# Designing an antibody Fv against a Mycena hydrophobin

The binder covers a mixed surface on a hydrophobin from the fungus Mycena: a helical patch of proline and phenylalanines, bordered by loops rich in acidic and polar side chains. All structures and outcomes here are computed, with each effect coming from a comparison of predicted interfaces and none from measurement.

Target sequence: MFNSKALLASTLAALVSFTVASPAKPSPDAGTTVTACTGSFGTGCLPVSVSFGVCTNLNDALSGEVTSVNVPDGLICTFFEGFGCSDAHISLQQGTYDFRFTNPFFDKQAHSLNCSPQ

Starting Fv: VH: DVQLVESGGGLVQPGGSRKLSCAASGFTFSSYRMHWVRQAPEKGLEWVAYINADGYVKYYADTVKGRFTISRDNPKNTLFLQMTSLRSEDTAMYYCARSLENSPSYRYVMDVWGAGTTVTVSS VL: DIQLTQSPASLAVSLGQRVTISCRASESVSGELGSGLQWYQQKPGQPPKLLIYAASNLQSGVPARFSGSGSGTDFSLNIHPVEEDDIAMYFCQQGFLRPATFGGGTKLEIK

A model of the two together, with the target as the first chain:
Amino acid sequence: MFNSKALLASTLAALVSFTVASPAKPSPDAGTTVTACTGSFGTGCLPVSVSFGVCTNLNDALSGEVTSVNVPDGLICTFFEGFGCSDAHISLQQGTYDFRFTNPFFDKQAHSLNCSPQ
Amino acid sequence: DVQLVESGGGLVQPGGSRKLSCAASGFTFSSYRMHWVRQAPEKGLEWVAYINADGYVKYYADTVKGRFTISRDNPKNTLFLQMTSLRSEDTAMYYCARSLENSPSYRYVMDVWGAGTTVTVSS
Amino acid sequence: DIQLTQSPASLAVSLGQRVTISCRASESVSGELGSGLQWYQQKPGQPPKLLIYAASNLQSGVPARFSGSGSGTDFSLNIHPVEEDDIAMYFCQQGFLRPATFGGGTKLEIK
Repeated sequence: MFNSKALLASTLAALVSFTVASPAKPSPDAGTTVTACTGSFGTGCLPVSVSFGVCTNLNDALSGEVTSVNVPDGLICTFFEGFGCSDAHISLQQGTYDFRFTNPFFDKQAHSLNCSPQ
Repeated sequence: DVQLVESGGGLVQPGGSRKLSCAASGFTFSSYRMHWVRQAPEKGLEWVAYINADGYVKYYADTVKGRFTISRDNPKNTLFLQMTSLRSEDTAMYYCARSLENSPSYRYVMDVWGAGTTVTVSS
Repeated sequence: DIQLTQSPASLAVSLGQRVTISCRASESVSGELGSGLQWYQQKPGQPPKLLIYAASNLQSGVPARFSGSGSGTDFSLNIHPVEEDDIAMYFCQQGFLRPATFGGGTKLEIK
């Protein structure tokens, strides 16, 4: 499993402060790439660009076809049966998952996802 | 009383089209996933199509993919199956069925079935 | 696709006896959240009626003389005691992986 730097959003809070460093908080448009595959790991994999806290519909190649996913370190991603993050769902922390073994009822069911930092 | 009532069956020539309807009553139709399942004379049951509660997620058996379209009109409590390019192999009793509840584990657990409507494709 | 093989194809028993119907799946239909294996009863001229879901859960309104068991690839429907009303076809069905598939059926008759 590869770590990604999903939270590369940087230290902009200090622009206004009187030399007091402020914590960099990811912007609402901060995001990363989640890997989704139509088969086991390495088979039929495509990058899925996500914005944190924003529902992302899977493209035609992945929609209803996802068998495995990699959720980057430091994230939790919820995968939904419906478009627009509707209907039944599962939430997955960082890691690599093959739905045929970990969540067989969800194999080839996902149509959208929503990811956030933990 | 939870009830599903199919209609729209009948005799059709090969290559023809037919639209089946399923009227639902006695439950909140818009909250349930729905299916079409068919049974040919003296043959087993075959799952045909699935539609989720809001109507945007649809799955089809390979035997009907590209020829059949499942749809629903939630305000009218009605499920549909549009069939085109019909073949003799499509001759069957067609049932509509609802899923037990909104859970991934129970997507294909069909707790209520209609009485069915017969489609006969003359050979 | 997951194929389901039922046995026996038919049987005749006396009232009050125990019936066991087997369903074998070509690959596992069980996971951490349970089994995707259902049982249906179908009487002549009627639609299928759900008896058992997720291998062993009795559907509301189904008599307690019906029970289901099994996991993985091997499942059973038990009827005890068998009553006149049980004359029917019985089908297993998996909904673990798409497409959902059905067994070939078992015909139960009473002597």

Binder residues are marked HC (heavy chain) or LC (light chain) and numbered sequentially along each chain, without an antibody numbering scheme. Unmarked residues belong to the target.

At the start, HC Pro104, HC Ser105, LC Leu33 and LC Phe96 gather around the nonpolar patch of Pro104, Phe105 and Phe106. HC Arg33 and HC Arg107 pair with Glu81, while HC CDR-H2 reaches Phe83, Asp87, Gln109 and His111. Each variant is built on the best design so far and compared with it.

## The aromatic patch and the Phe83 edge

The first variant combines HC P104N and LC G36Y. HC Pro104, in CDR-H3, rests against Ala88 and Phe106, and LC Gly36, in CDR-L1, just grazes Phe105. Computed binding goes down, and the model cannot place the binder reliably. Trading a rigid, nonpolar ring for an amide may suit this patch poorly, or the tyrosine may lack room.

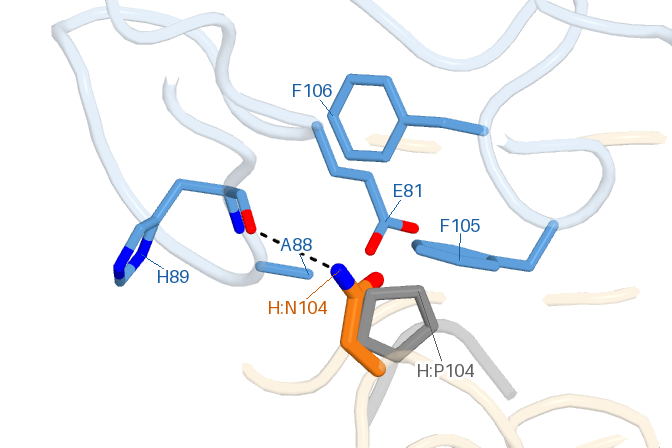
HC P104N near Ala88, Phe105 and Phe106, with the old side chain gray, the new one orange and target residues blue. Here and below, any dashes link polar atoms that lie close in one sampled model; some don't hold up in repeat predictions, and the text doesn't count them.

Next come HC V57L and HC N102Y. HC Val57 lies against Phe83 and His111, while HC Asn102 only brushes Asp87. This pair also lowers computed binding and leaves the pose uncertain. Both replacements are larger, so crowding is plausible, though neither can be singled out.

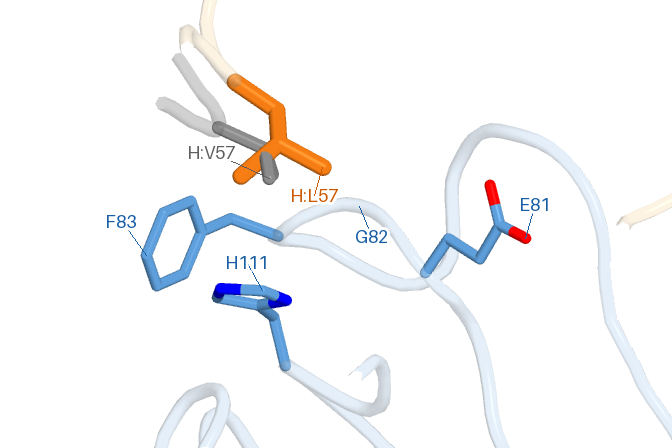
HC V57L beside Phe83 and His111.

## The CDR-L3 rim and HC Arg107

LC L33I and LC L97R replace two leucines, the first touching Phe105 and the second Asp107. Computed binding goes up, and both mutations are carried forward. LC Ile33 keeps the Phe105 contact. LC Arg97 forms a salt bridge with Asp107 and lies along Arg100, despite their like charges. Giving the aspartate a charged partner is the likely benefit, although the isoleucine may contribute.

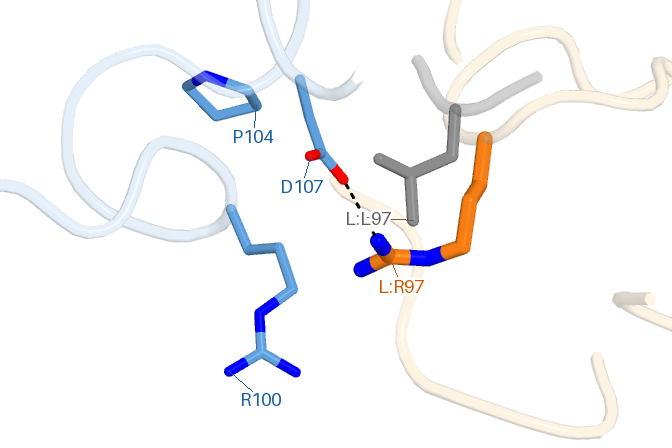
LC L97R with Arg100, Pro104 and Asp107.

HC R107K and LC R97S alter two arginines together. HC Arg107 makes a salt bridge with Glu81, hydrogen bonds to the Phe105 backbone and Gln109, and packs against Gln109. LC Arg97 holds Asp107. Computed binding falls sharply, and no dependable pose emerges. Lysine keeps the charge but probably cannot match arginine's spread of hydrogen bonds, and serine gives up the other ion pair.

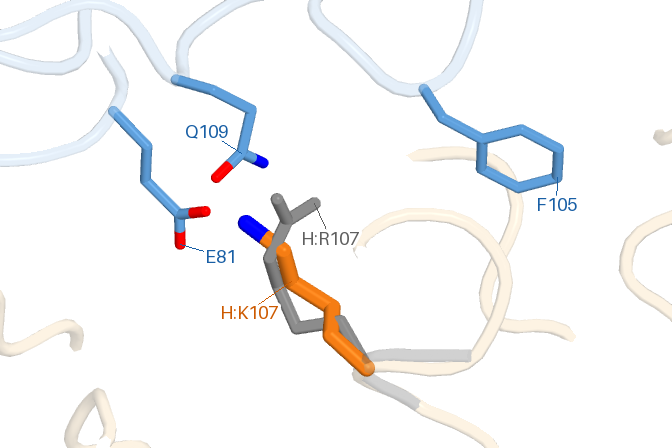
HC R107K, laid onto the earlier design's pose, with Glu81, Phe105 and Gln109.

HC R107Y changes only the arginine that links Glu81, Phe105 and Gln109. The result is a large drop in computed binding, again without a settled pose. This isolates HC Arg107 as important, presumably because a neutral ring cannot supply its charge or its several hydrogen bond donors.

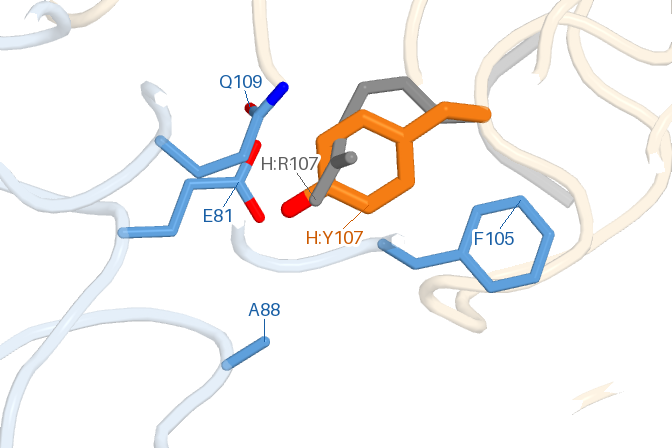
HC R107Y, laid onto the earlier design's pose, among Glu81, Ala88, Phe105 and Gln109.

## Around Pro104 and Phe105

LC F96M replaces a CDR-L3 ring that, in the best design so far, touches only Pro104. Computed binding rises steeply, and the methionine stays. LC Met96 reaches both Pro104 and Phe105. Nearby, LC Glu32 gains contacts with Asn103 and Phe105, including a hydrogen bond to the latter's backbone, while HC Tyr59 stops packing against Gln109. A flexible nonpolar chain may fit the patch more closely and let CDR-L1 settle in.

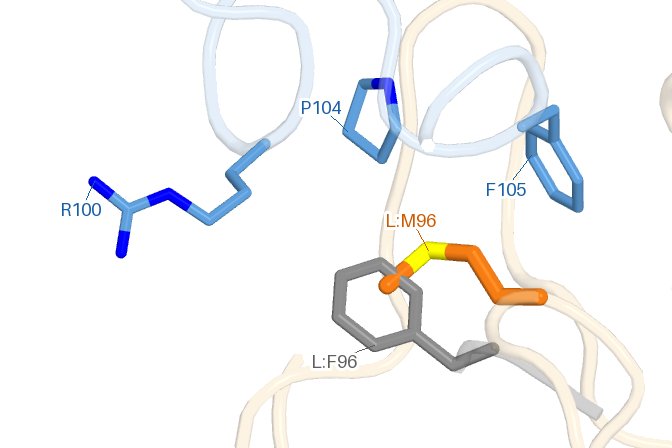
LC F96M with Arg100, Pro104 and Phe105.

LC G31S and LC G36N add side chains in CDR-L1, where LC Gly31 skims Pro104 and Phe105 and LC Gly36 skims Phe105. Computed binding goes down a long way. LC Ser31 meets Pro104, but LC Asn36 finds no lasting partner, and LC Glu32 loses its contacts with Asn103 and Phe105. HC Tyr59 regains its packing on Gln109 and LC Arg98 pairs with Glu65, without making up the loss. The loop's shape may depend on one or both glycines.

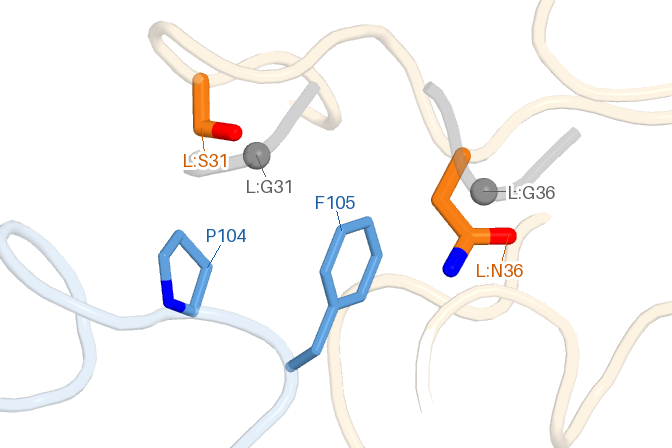
LC G31S and LC G36N near Pro104 and Phe105.

## The heavy chain at Phe83, Phe105 and Asp87

In HC Y56R with HC S105I, the outgoing tyrosine sits against Phe83 and the serine against Phe105. Up goes computed binding, making this the best design so far. HC Arg56 still packs against Phe83 and adds a hydrogen bond to its backbone. HC Ile105 offers Phe105 a larger nonpolar surface, though LC Glu32 loses its backbone hydrogen bond there. Either mutation, or both, could explain the gain.

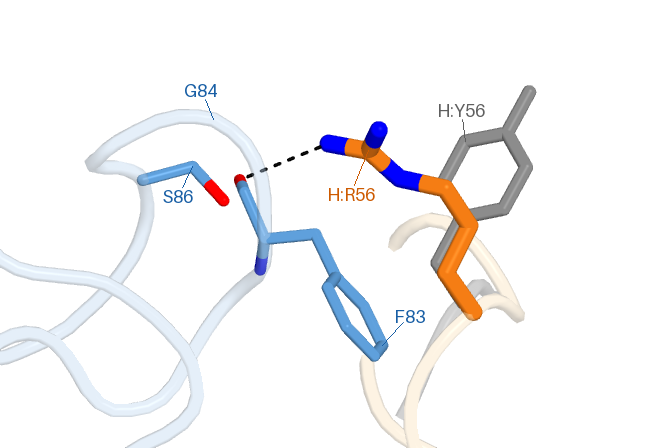
HC Y56R beside Phe83, Gly84 and Ser86.

HC N102K and LC G95R introduce two positive charges. HC Asn102 has only a glancing contact with Asp87 and Ala88, as does LC Gly95 with Phe105. Computed binding drops heavily, and the binder's placement becomes unreliable. A lysine near Asp87 looks sensible, but there may be no space for it, or for an arginine beside Phe105.

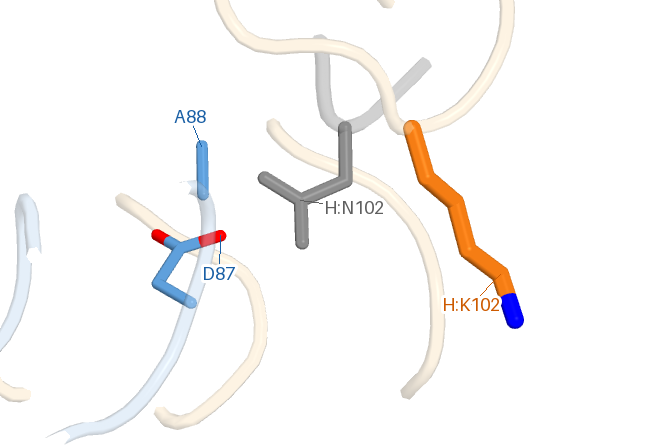
HC N102K near Asp87 and Ala88.

## CDR-L1 and its neighbor in CDR-L3

LC E32I is paired with LC M96F, which restores the original ring. LC Glu32 leans on Asn103, and LC Met96 on Pro104 and Phe105. Computed binding declines. LC Ile32 makes no persistent contact, while LC Phe96 touches both of the methionine's partners. The result fits the earlier preference for methionine, but losing the Asn103 contact could also account for it.

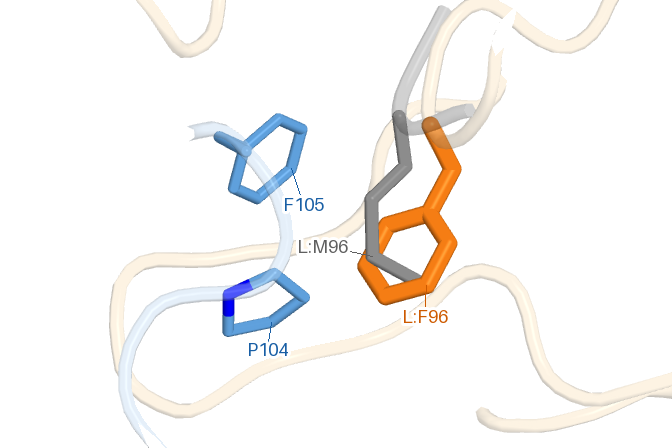
LC M96F against Pro104 and Phe105.

LC G34F puts a ring in place of a glycine at the fringe of Phe105. This costs a great deal of computed binding. LC Phe34 never settles on the target, and LC Ile33 comes away from Phe105, although HC Tyr50 gains a hydrogen bond to Glu81. The bulky residue probably reshapes the loop.

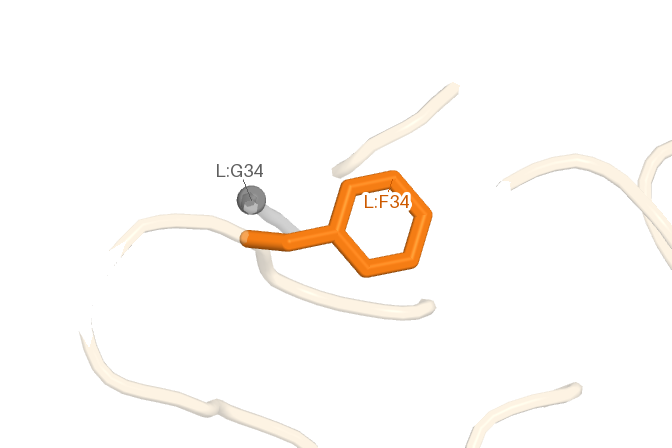
LC G34F, with no target residue close enough to be drawn.

## The polar stretch around Gln109

HC R107Y returns, now on a design that includes LC Met96, HC Arg56 and HC Ile105. The arginine still ties together Glu81, the Phe105 backbone and Gln109. Computed binding goes down, less severely than before. HC Tyr107 touches and hydrogen bonds to Glu81 but reaches neither of the other two, and HC Tyr59 loses its hydrogen bond to Gln109. Tyrosine seems able to do only part of the arginine's job.

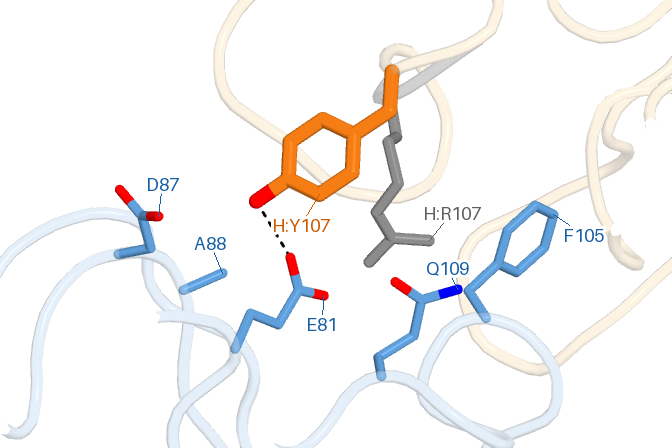
HC R107Y with Glu81, Asp87, Ala88, Phe105 and Gln109.

HC Y59R comes with LC G31K. HC Tyr59 hydrogen bonds to Gln109 and rests on His111, and LC Gly31 lightly touches Pro104 and Phe105. A steep fall in computed binding follows. HC Arg59 hydrogen bonds to His111, while LC Lys31 has no stable partner. HC Arg107 loses its bond to Gln109, and LC Arg98 its bonds to the Gly64 and Lys108 backbones. HC Asn52 and HC Asn102 now pack against Asp87, which also has the like-charged HC Asp54 close by. The binder appears to shift, though either mutation could be responsible.

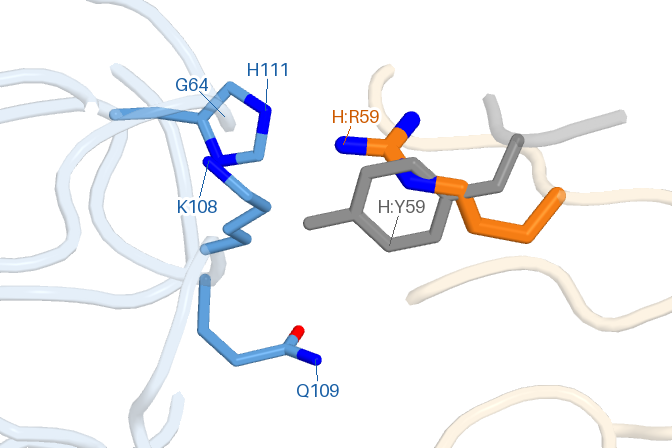
HC Y59R among Gly64, Lys108, Gln109 and His111.

LC R98W replaces the CDR-L3 arginine that hydrogen bonds to the backbones of Gly64 and Lys108. Computed binding is much lower. LC Trp98 holds no regular contact, LC Arg97 loses its salt bridge with Asp107, and HC Tyr59 trades its Gln109 bond for one to the Lys108 backbone. A long chain with several donors likely bridges these backbone groups in a way an indole cannot.

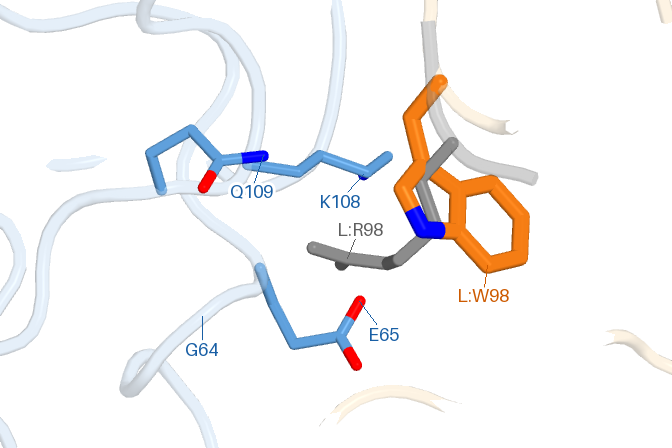
LC R98W near Gly64, Glu65, Lys108 and Gln109.

## Light chain charges facing Asn103 and Asp107

LC E32R and LC R97E reverse two charges. LC Glu32 contacts Asn103, while LC Arg97 pairs with Asp107, lies along Arg100 and by now hydrogen bonds to its backbone. The swap sends computed binding far down. Neither new residue keeps hold of the target. Asp107 may repel the glutamate, and nearby Arg100 does not appear to compensate.

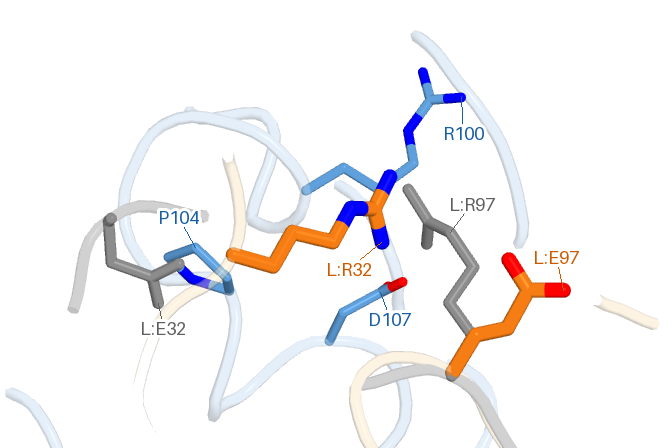
LC E32R and LC R97E, with the old binder laid onto the new pose, near Arg100, Pro104 and Asp107.

LC E32D shortens the side chain touching Asn103, and LC G34R replaces the glycine bordering Phe105. Computed binding goes down. LC Asp32 only grazes Thr102, LC Arg34 only grazes Phe105, and LC Ile33 loses its packing there. That loss also came with LC G34F, suggesting that bulk at this position displaces the neighbor. Aspartate may also be too short to reach Asn103.

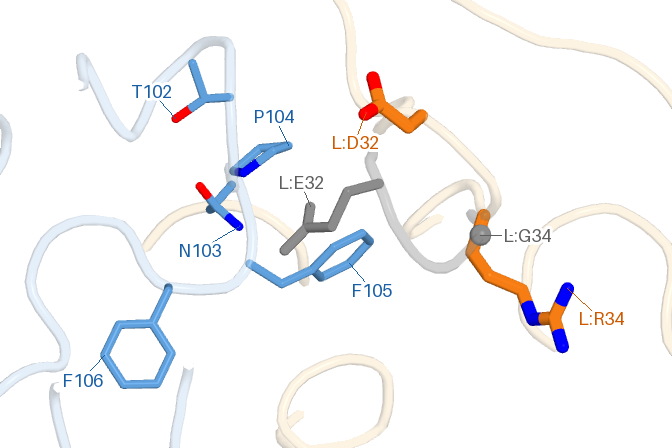
LC E32D and LC G34R alongside Thr102, Asn103, Pro104, Phe105 and Phe106.

## The resulting design and what the target favors

The best design overall carries HC Y56R, HC S105I, LC L33I, LC F96M and LC L97R. Its computed binding is far above that of the start, and its interface is predicted with confidence.

Final Fv: VH: DVQLVESGGGLVQPGGSRKLSCAASGFTFSSYRMHWVRQAPEKGLEWVAYINADGRVKYYADTVKGRFTISRDNPKNTLFLQMTSLRSEDTAMYYCARSLENSPIYRYVMDVWGAGTTVTVSS VL: DIQLTQSPASLAVSLGQRVTISCRASESVSGEIGSGLQWYQQKPGQPPKLLIYAASNLQSGVPARFSGSGSGTDFSLNIHPVEEDDIAMYFCQQGMRRPATFGGGTKLEIK

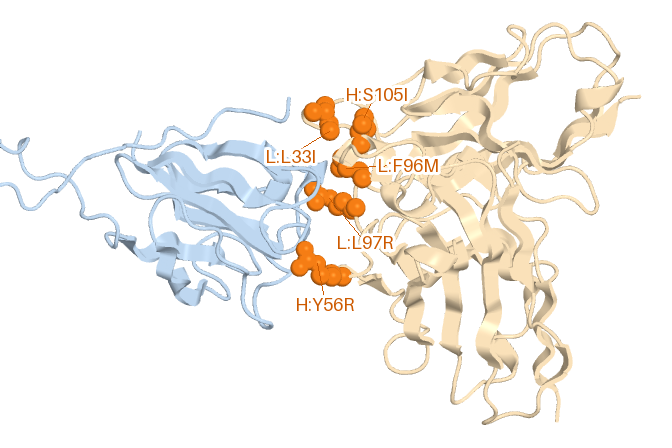
The whole final complex, with the target pale blue, the binder pale orange and side chains that differ from the start as orange spheres.

The predictions favor nonpolar side chains around Pro104, Phe105 and Phe106. Methionine at LC 96 has the clearest support, accompanied by HC Pro104, HC Ile105 and LC Ile33, whose separate contributions are untested.

Around that patch, they favor arginines that make several contacts: HC Arg107 for Glu81, Gln109 and the Phe105 backbone, and LC Arg98 for the Gly64 and Lys108 backbones. Paired mutations also support LC Arg97 for Asp107, HC Arg56 and HC Val57 at Phe83, HC Tyr59 at Gln109 and His111, and LC Glu32 at Asn103. HC Arg33 and HC Asn52, never varied, serve Glu81 and Asp87.

The predictions argue against aromatic replacements for HC Arg107 or LC Arg98, and against treating a light contact as spare room. Every variant that enlarges HC Asn102 or the LC glycines at 31, 34, 36 or 95 lowers computed binding, although only LC G34F is tested alone.